Student: The target is the UPF0125 protein DZC52_14130 from Pseudomonadota: MAAERIAIEVAAALPGRQVVVPLEVPRGTTLAQAVVLADLPAKLPGLEVDENRLGVFGTRRRPDEAVAEGDRVEVYRPLTADPKEVRRQLAELARARKGKG

The starting antibody Fv, with each chain numbered sequentially, is: VH: EVQLQESGPSLVKPSQTLSLTCSVTGDSVTSGNWSWIRKFPGNKLEYMGYISSDGDTYYHPSLKSRISITRDTSKNQHYLQLSSVTTEDTATYYCANSLLEYWGEGTLVTVSA VL: DIVLTQSPATLSVTPGDSVSLSCRASQSVEKLLHWYQQKSHESPRLLIKYASTRESGIPSRFSGSGSGTDFTLSINSVETEDFGMYFCQQSLEQPYTFGGGTKLEIK

Folding the sequences together gives this model.
Amino acid sequence: MAAERIAIEVAAALPGRQVVVPLEVPRGTTLAQAVVLADLPAKLPGLEVDENRLGVFGTRRRPDEAVAEGDRVEVYRPLTADPKEVRRQLAELARARKGKG
Amino acid sequence: EVQLQESGPSLVKPSQTLSLTCSVTGDSVTSGNWSWIRKFPGNKLEYMGYISSDGDTYYHPSLKSRISITRDTSKNQHYLQLSSVTTEDTATYYCANSLLEYWGEGTLVTVSA
Amino acid sequence: DIVLTQSPATLSVTPGDSVSLSCRASQSVEKLLHWYQQKSHESPRLLIKYASTRESGIPSRFSGSGSGTDFTLSINSVETEDFGMYFCQQSLEQPYTFGGGTKLEIK
């Protein structure tokens, strides 16, 4: 049987701290499952993961959607009404995608 | 609120095809994956497969030659077909969402001559 | 397929007792292990997802723990409405599999 595993990454950030976790997951793995497999609390203590605040490449996605080859699943913090905070959060995730900084 | 409801015949003869409908309200069959599960007499649960938001399917290997899961997006329904049934296919059939959070009420299908 | 083994098969208790139900996986499922309750004539009801996260609306007397291969569902102070079947289910890989169940019954 051809391998049914795909390569993805899961990214999350807190102010001044960020992580990108590469994973190989079975085809059909959902965003919610991928985030659990990344074990983010161990890698980024203090992060609050809400399966209703997930996305791919800056776009919110449902927790029950399947990931695709090459996706970066992103864990978002609670949004605020402050546009500067929203921009900062997205910039932090973009830096995490490119590496640790 | 997501709700699922199975419908179809409760009695099927051996060698025939079992056909069930899952009607979904509160969500779209084009969002997420939609699953079929069955419970045999004796409380054994078996995951049968799913249809994804893109229309791709997964089938349990033991059923792969006999199972088909399809959908009709205009009716917001998905369907299970299981061909060449035997008495061993007698079970309560459930549809569920991909994370198995929401289940239908289940429908008992008896396979009997 | 990943085999999930639940024990005990039957657990007889008096309301007010605290109990633990075991689920053991044949290989690691990480934390992708979920617990369901099924009462007579009802559909399965998700209680605990991802080993320890309580589903919305589930009473706090239900809790889950474990990772890898050994998992526990705990019920503090069993109430009369808790009697029924309990199943574990893994979602690490397809086919998803369920345990054989534990029947919680009144003593």

Where do they meet?

Tutor: The light chain faces a target helix carrying Gln33, Val36 and Leu37. The heavy chain faces target Thr30 and the loop from Arg62 to Glu65, and both chains approach target Glu51. All structures and outcomes here are computed from predicted complexes, with nothing measured in an assay. Each variant is built on, and compared with, the best design so far, called the reference.

Student: What does heavy Asp27→Trp / light Leu32→Tyr do?

Tutor: It is predicted to bind far worse. Heavy Asp27 forms a salt bridge with target Arg62, and light Leu32 rests against target Gln33, Val36 and Leu37. The variant cannot be placed reliably, so the lost charge, the added bulk or both could be responsible.

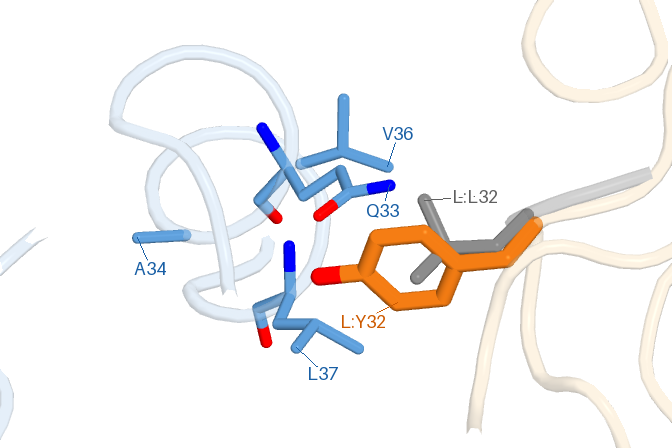
Light Leu32→Tyr overlaid on the reference pose, with the old side chain gray, the new one orange and target Gln33, Ala34, Val36 and Leu37 blue. The close-ups each come from a single predicted structure, whose polar contacts are dashed; the text goes by what most predictions agree on, which may be fewer bonds.

Student: And heavy Gly32→Asn / light Leu32→Ile?

Tutor: The predicted effect is strongly negative, again without a dependable pose. Heavy Gly32 only grazes target Asp64, but may leave little room for a side chain. Isoleucine branches nearer the backbone than leucine, which could spoil the fit against the helix.

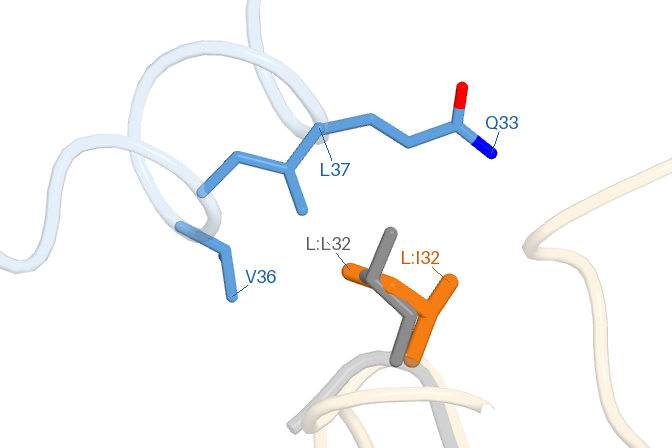
Light Leu32→Ile beside target Gln33, Val36 and Leu37.

Student: What about light Glu30→Lys / Lys31→Phe?

Tutor: That pair is predicted to be highly deleterious. Light Glu30 lies against target Leu37, which lysine hardly reaches, while phenylalanine only brushes target Val36, as Lys31 does. Looser packing may contribute, though it hardly explains so large a drop.

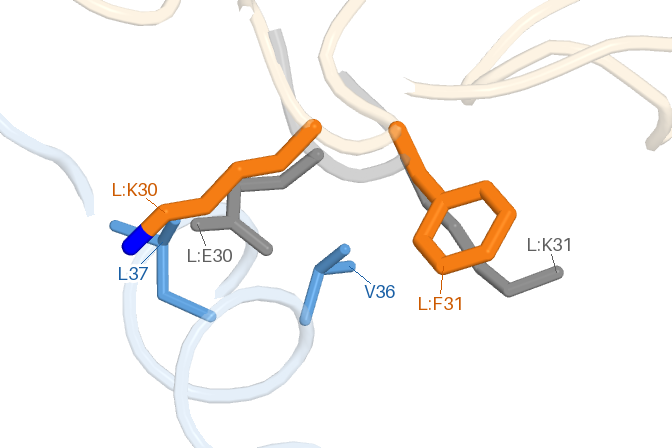
Light Glu30→Lys / Lys31→Phe near target Val36 and Leu37.

Student: How does light Thr53→Gln fare?

Tutor: It is predicted to be neutral. Neither polar side chain makes lasting contact with the target, and the reference stands.

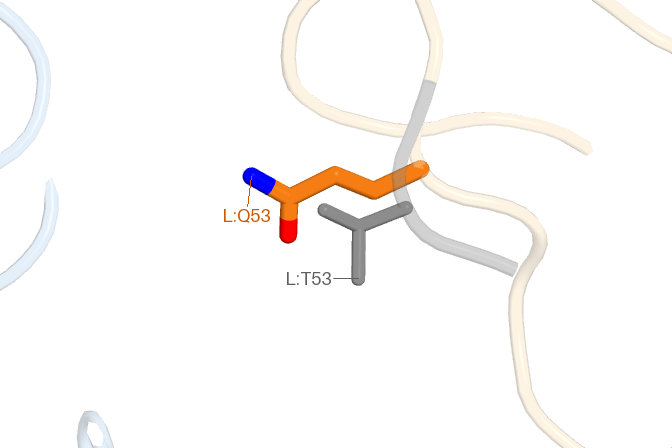
Light Thr53→Gln, with no target residue close enough to draw.

Student: And light Gln94→His?

Tutor: Predicted binding is about the same. Glutamine has no stable contact, and histidine merely skims target Arg27, apparently too lightly to matter.

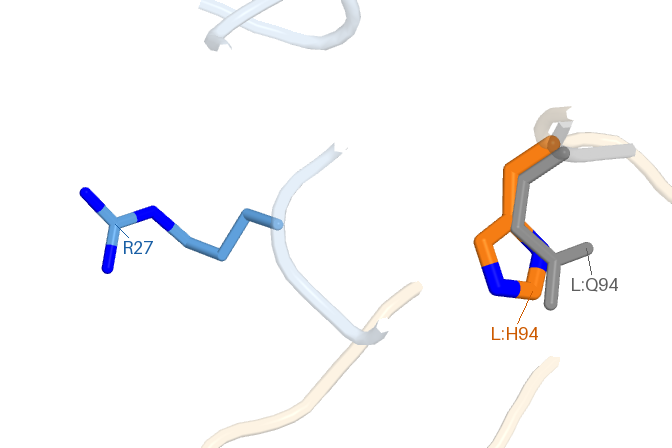
Light Gln94→His near target Arg27.

Student: What happens with heavy Ser31→Glu / Ser98→Gly?

Tutor: This variant is predicted to bind better and becomes the reference. Heavy Glu31 keeps serine's packing against target Arg62 and adds a salt bridge. Gly98 gives up serine's hydrogen bond to the backbone of target Asp64, but the backbone of heavy Asn33 now bonds to that aspartate. Light Tyr50 also gains a hydrogen bond to target Glu51, and heavy Asp27 no longer sits near the like charge of Asp64. The loops may settle more comfortably, though neither edit can be credited alone.

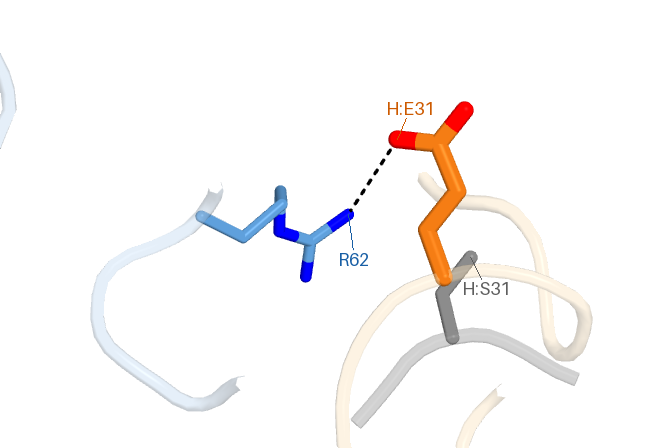
Heavy Ser31→Glu beside target Arg62.

Student: What of heavy Gly98→Met / light Tyr50→Leu?

Tutor: The predicted effect is sharply negative, and no reliable pose emerges. Methionine may crowd the spot where glycine just reaches target Asp64. Leucine lacks both the ring that light Tyr50 lays on target Val36 and the hydroxyl that bonds to Glu51.

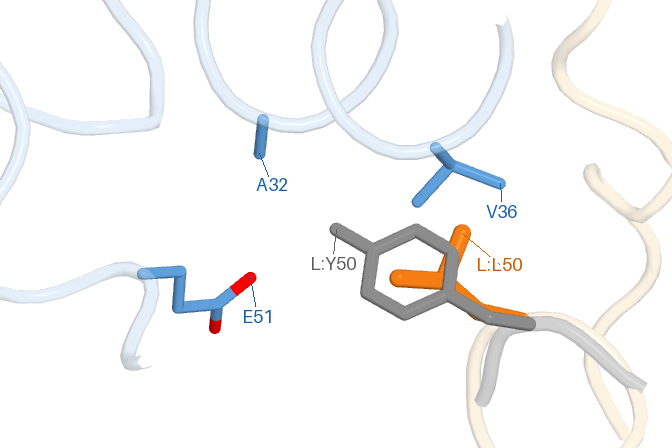
Light Tyr50→Leu overlaid on the reference pose, with target Ala32, Val36 and Glu51.

Student: And heavy Leu99→Phe / light Leu32→Gly?

Tutor: Predicted binding is much worse, and the placement is uncertain. Heavy Leu99 nestles against target Pro63 and Asp64, where a ring may not fit. Glycine strips away the nonpolar side chain that light Leu32 presents to the helix. Either could be costly.

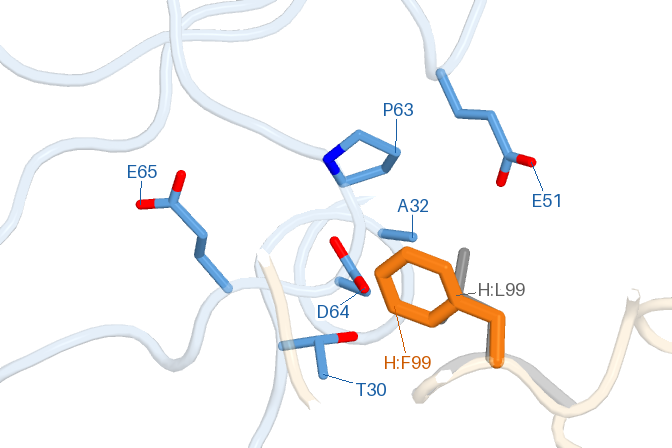
Heavy Leu99→Phe overlaid on the reference pose, with target Thr30, Ala32, Glu51, Pro63, Asp64 and Glu65.

Student: What does heavy Asn33→Ala do?

Tutor: It is predicted to be beneficial and is carried forward. The hydrogen bond to target Asp64 comes from the backbone, so alanine keeps it. A smaller side chain may suit the loop, but the unchanged contact does not explain the gain.

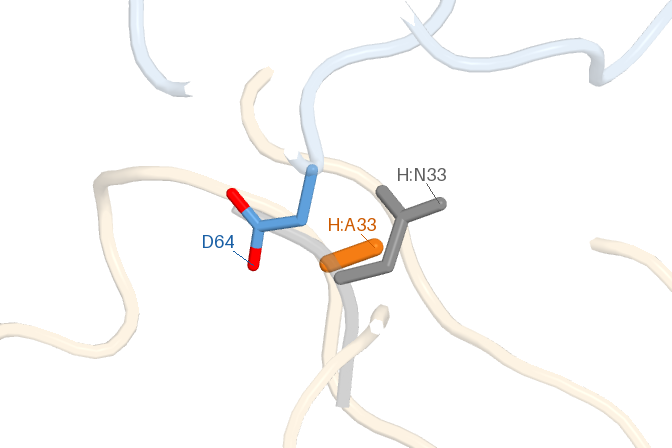
Heavy Asn33→Ala beside target Asp64.

Student: How about heavy Ser52→Asp?

Tutor: The predicted effect is negligible. Neither residue engages the target consistently, so the added charge seems to have no partner.

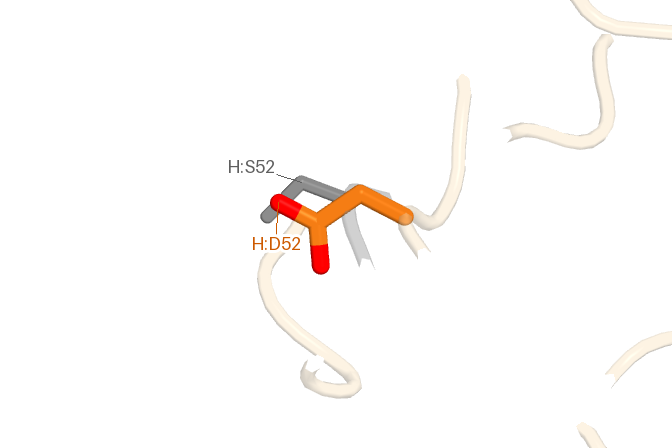
Heavy Ser52→Asp, with no target residue within drawing range.

Student: And heavy Gly32→Thr / light Ser91→Asn?

Tutor: Together they are predicted to bind far worse. Heavy Thr32 gains a hydrogen bond to target Asp64, and light Asn91 adds packing on target Gln33 while keeping the backbone bond there. However, heavy Glu31 loses its packing and salt bridge with target Arg62, and heavy Ala33 loses its bond to Asp64. Replacing glycine plausibly displaces its neighbors, so a new bond can cost more than it brings.

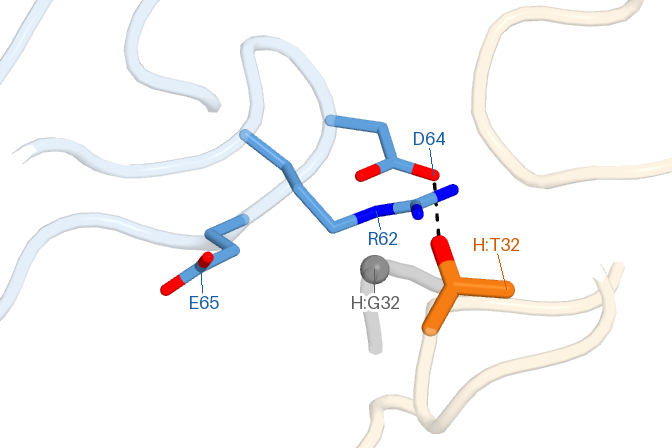
Heavy Gly32→Thr with target Arg62, Asp64 and Glu65.

Student: What about heavy Leu99→Ile / light Glu30→Trp?

Tutor: They are predicted to be severely deleterious, leaving no trustworthy pose. Isoleucine changes the shape offered to target Pro63 and Asp64, and tryptophan puts a large ring where glutamate meets target Leu37. Their effects cannot be separated.

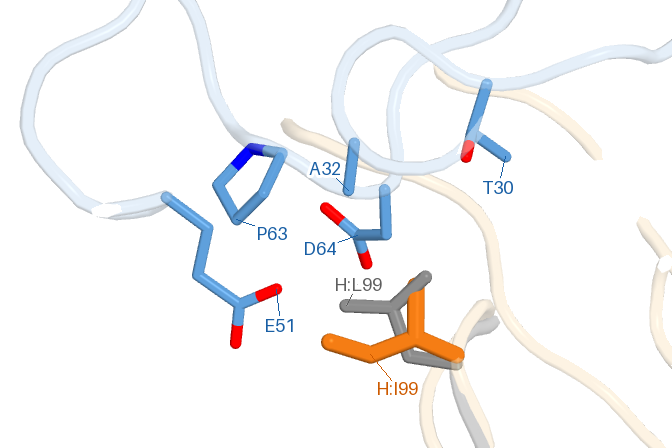
Heavy Leu99→Ile among target Thr30, Ala32, Glu51, Pro63 and Asp64.

Student: And light Glu30→Pro / Tyr96→Asn?

Tutor: The predicted effect is negative. Proline still lies against target Leu37, now joined by light Leu92, but the shorter Asn96 loses tyrosine's hydrogen bond to target Gln33. That loss is a plausible cause, though proline could also strain its loop.

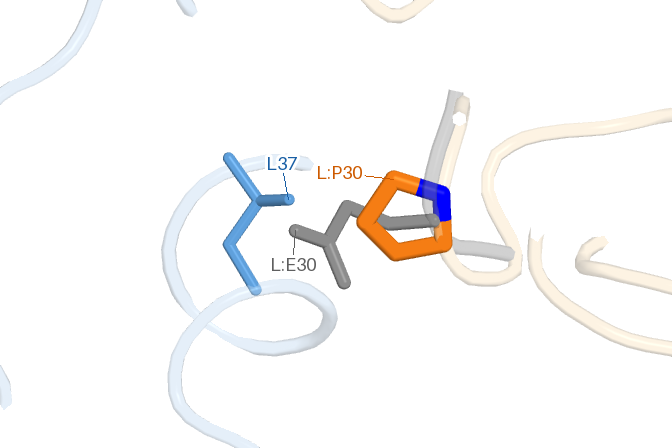
Light Glu30→Pro beside target Leu37.

Student: What comes of light Leu32→Lys / Tyr50→Arg?

Tutor: The variant is predicted to bind much worse, with no convincing placement. Both original side chains cover target Val36, and putting positive charges against this nonpolar part of the helix is probably unfavorable.

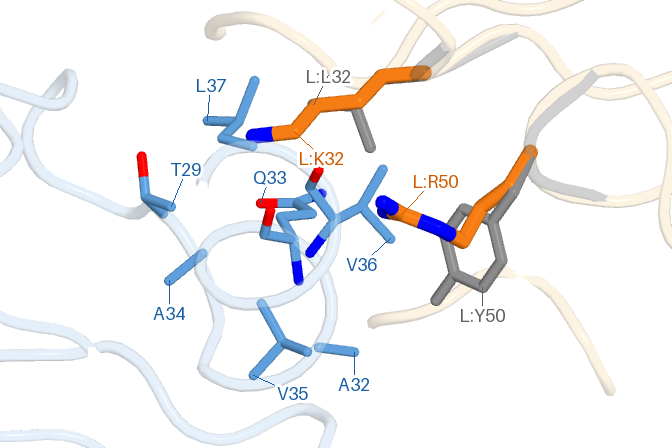
Light Leu32→Lys / Tyr50→Arg overlaid on the reference pose, with target Thr29 and Ala32 through Leu37.

Student: How does heavy Glu31→Val / light Ser91→Asn fare?

Tutor: It is predicted to be deleterious. Valine rests on target Arg62 and Glu65 but cannot form glutamate's salt bridge. Light Asn91 again adds packing on target Gln33, and light Leu92 meets target Leu37. Both variants with Asn91 lose ground, so the missing acid need not be the whole cause.

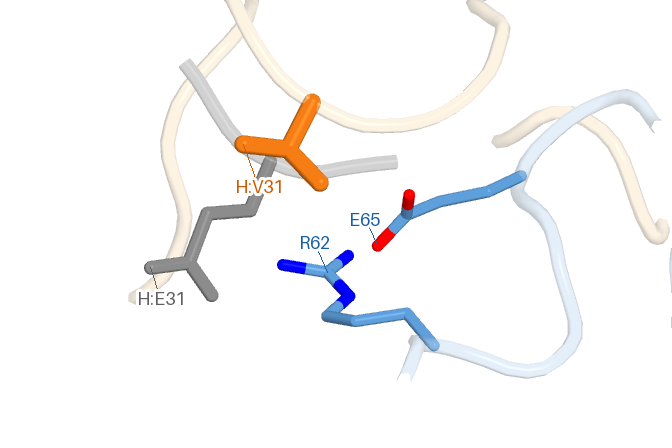
Heavy Glu31→Val with target Arg62 and Glu65.

Student: And heavy Asp54→Ser / Glu101→Tyr?

Tutor: The predicted effect is positive, making this the reference. Heavy Glu101 sits near the like charge of target Glu51, whereas tyrosine packs against it and forms a hydrogen bond. That seems the likelier source of the gain, since heavy position 54 has no lasting contact with either residue, but the edits are not tested apart. Meanwhile, light Tyr50 loses its bond to Glu51, heavy Ala33 now packs against target Asp64, and heavy Glu31 trades its salt bridge with target Arg62 for a backbone hydrogen bond.

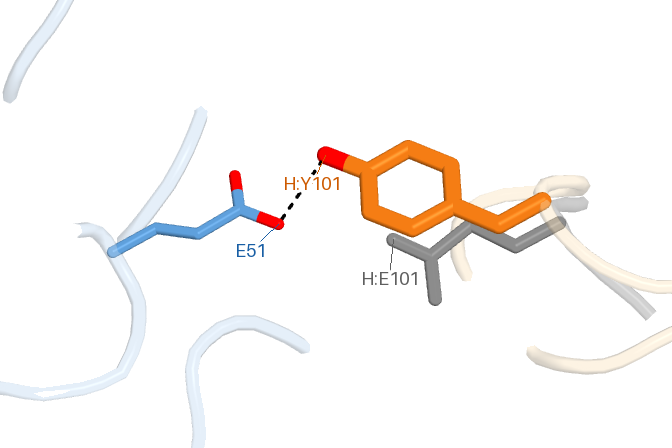
Heavy Glu101→Tyr beside target Glu51.

Student: What about heavy Glu31→Asp / light Lys31→Arg?

Tutor: The pair is predicted to be neutral, so the reference stays. Aspartate preserves the backbone bond and packing with target Arg62. Where lysine only brushes target Val36, arginine packs against it, bonds to its backbone and forms a salt bridge with target Asp39. Why these additions bring no net gain is unclear.

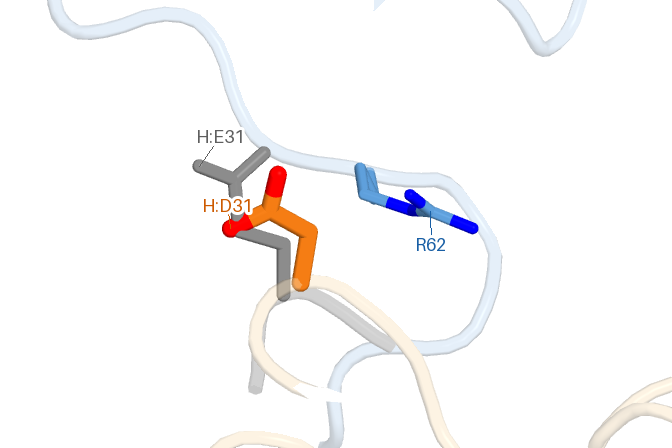
Heavy Glu31→Asp beside target Arg62.

Student: And heavy Ser53→Thr / light Tyr50→Lys?

Tutor: It is predicted to bind worse. Threonine presses on target Glu65, which serine scarcely reaches, and lysine keeps contact with target Val36 while adding a salt bridge to Glu51. The contacts do not explain the decline, though a flexible lysine may cover valine less well than a ring does.

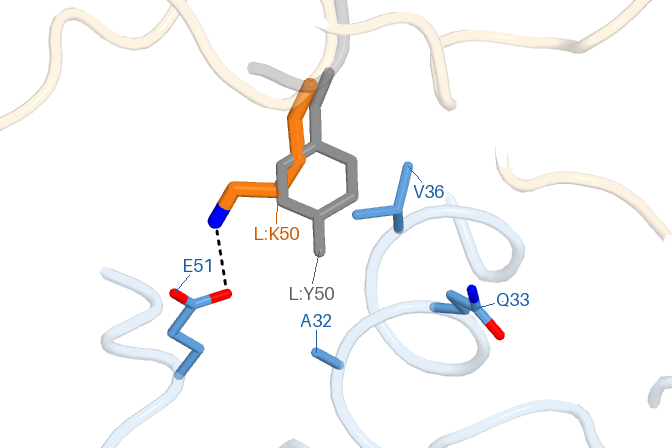
Light Tyr50→Lys with target Ala32, Gln33, Val36 and Glu51.

Student: Which design comes out best overall?

Tutor: The one carrying heavy Ser31→Glu / Asn33→Ala / Asp54→Ser / Ser98→Gly / Glu101→Tyr, with the light chain unchanged. It is predicted to bind far better than the start, and its interface is modelled with confidence.

Its sequence is: VH: EVQLQESGPSLVKPSQTLSLTCSVTGDSVTEGAWSWIRKFPGNKLEYMGYISSSGDTYYHPSLKSRISITRDTSKNQHYLQLSSVTTEDTATYYCANGLLYYWGEGTLVTVSA VL: DIVLTQSPATLSVTPGDSVSLSCRASQSVEKLLHWYQQKSHESPRLLIKYASTRESGIPSRFSGSGSGTDFTLSINSVETEDFGMYFCQQSLEQPYTFGGGTKLEIK

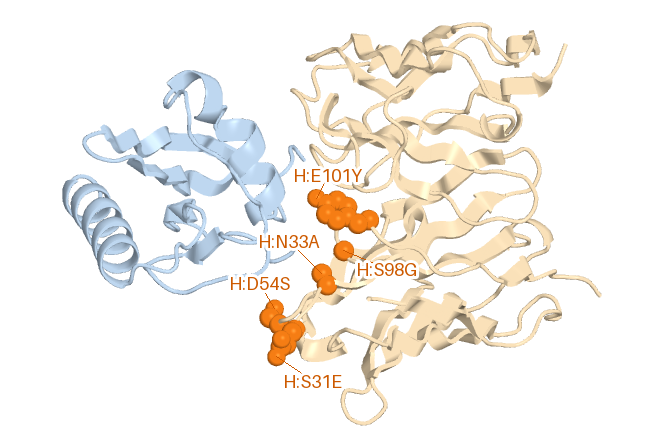
The whole final complex, with the target pale blue, the binder pale orange and side chains that differ from the start as orange spheres.

Student: So what does this target want from a binder?

Tutor: On the target helix, the predictions favor close packing: light Leu32 against Gln33, Val36 and Leu37, light Tyr50 on Val36, and light Glu30 on Leu37. Light Tyr96 and the backbone of light Ser91 supply hydrogen bonds to Gln33, while light Glu93 rests on target Pro26.

At target Arg62, they favor acids: heavy Asp27 for the salt bridge, and Glu or Asp at heavy 31. Near target Asp64, they favor small residues, namely heavy Gly32, Ala33 and Gly98, with the Ala33 backbone making the hydrogen bond. Heavy Leu99 fits against target Thr30, Ala32, Pro63 and Asp64, and tyrosine at heavy 101 suits target Glu51.

They argue against an acid facing Glu51, larger residues at those heavy glycines, positive charges at light 32 and 50, and reshaping either interface leucine. These warnings come from paired edits, so each is tentative for any single position.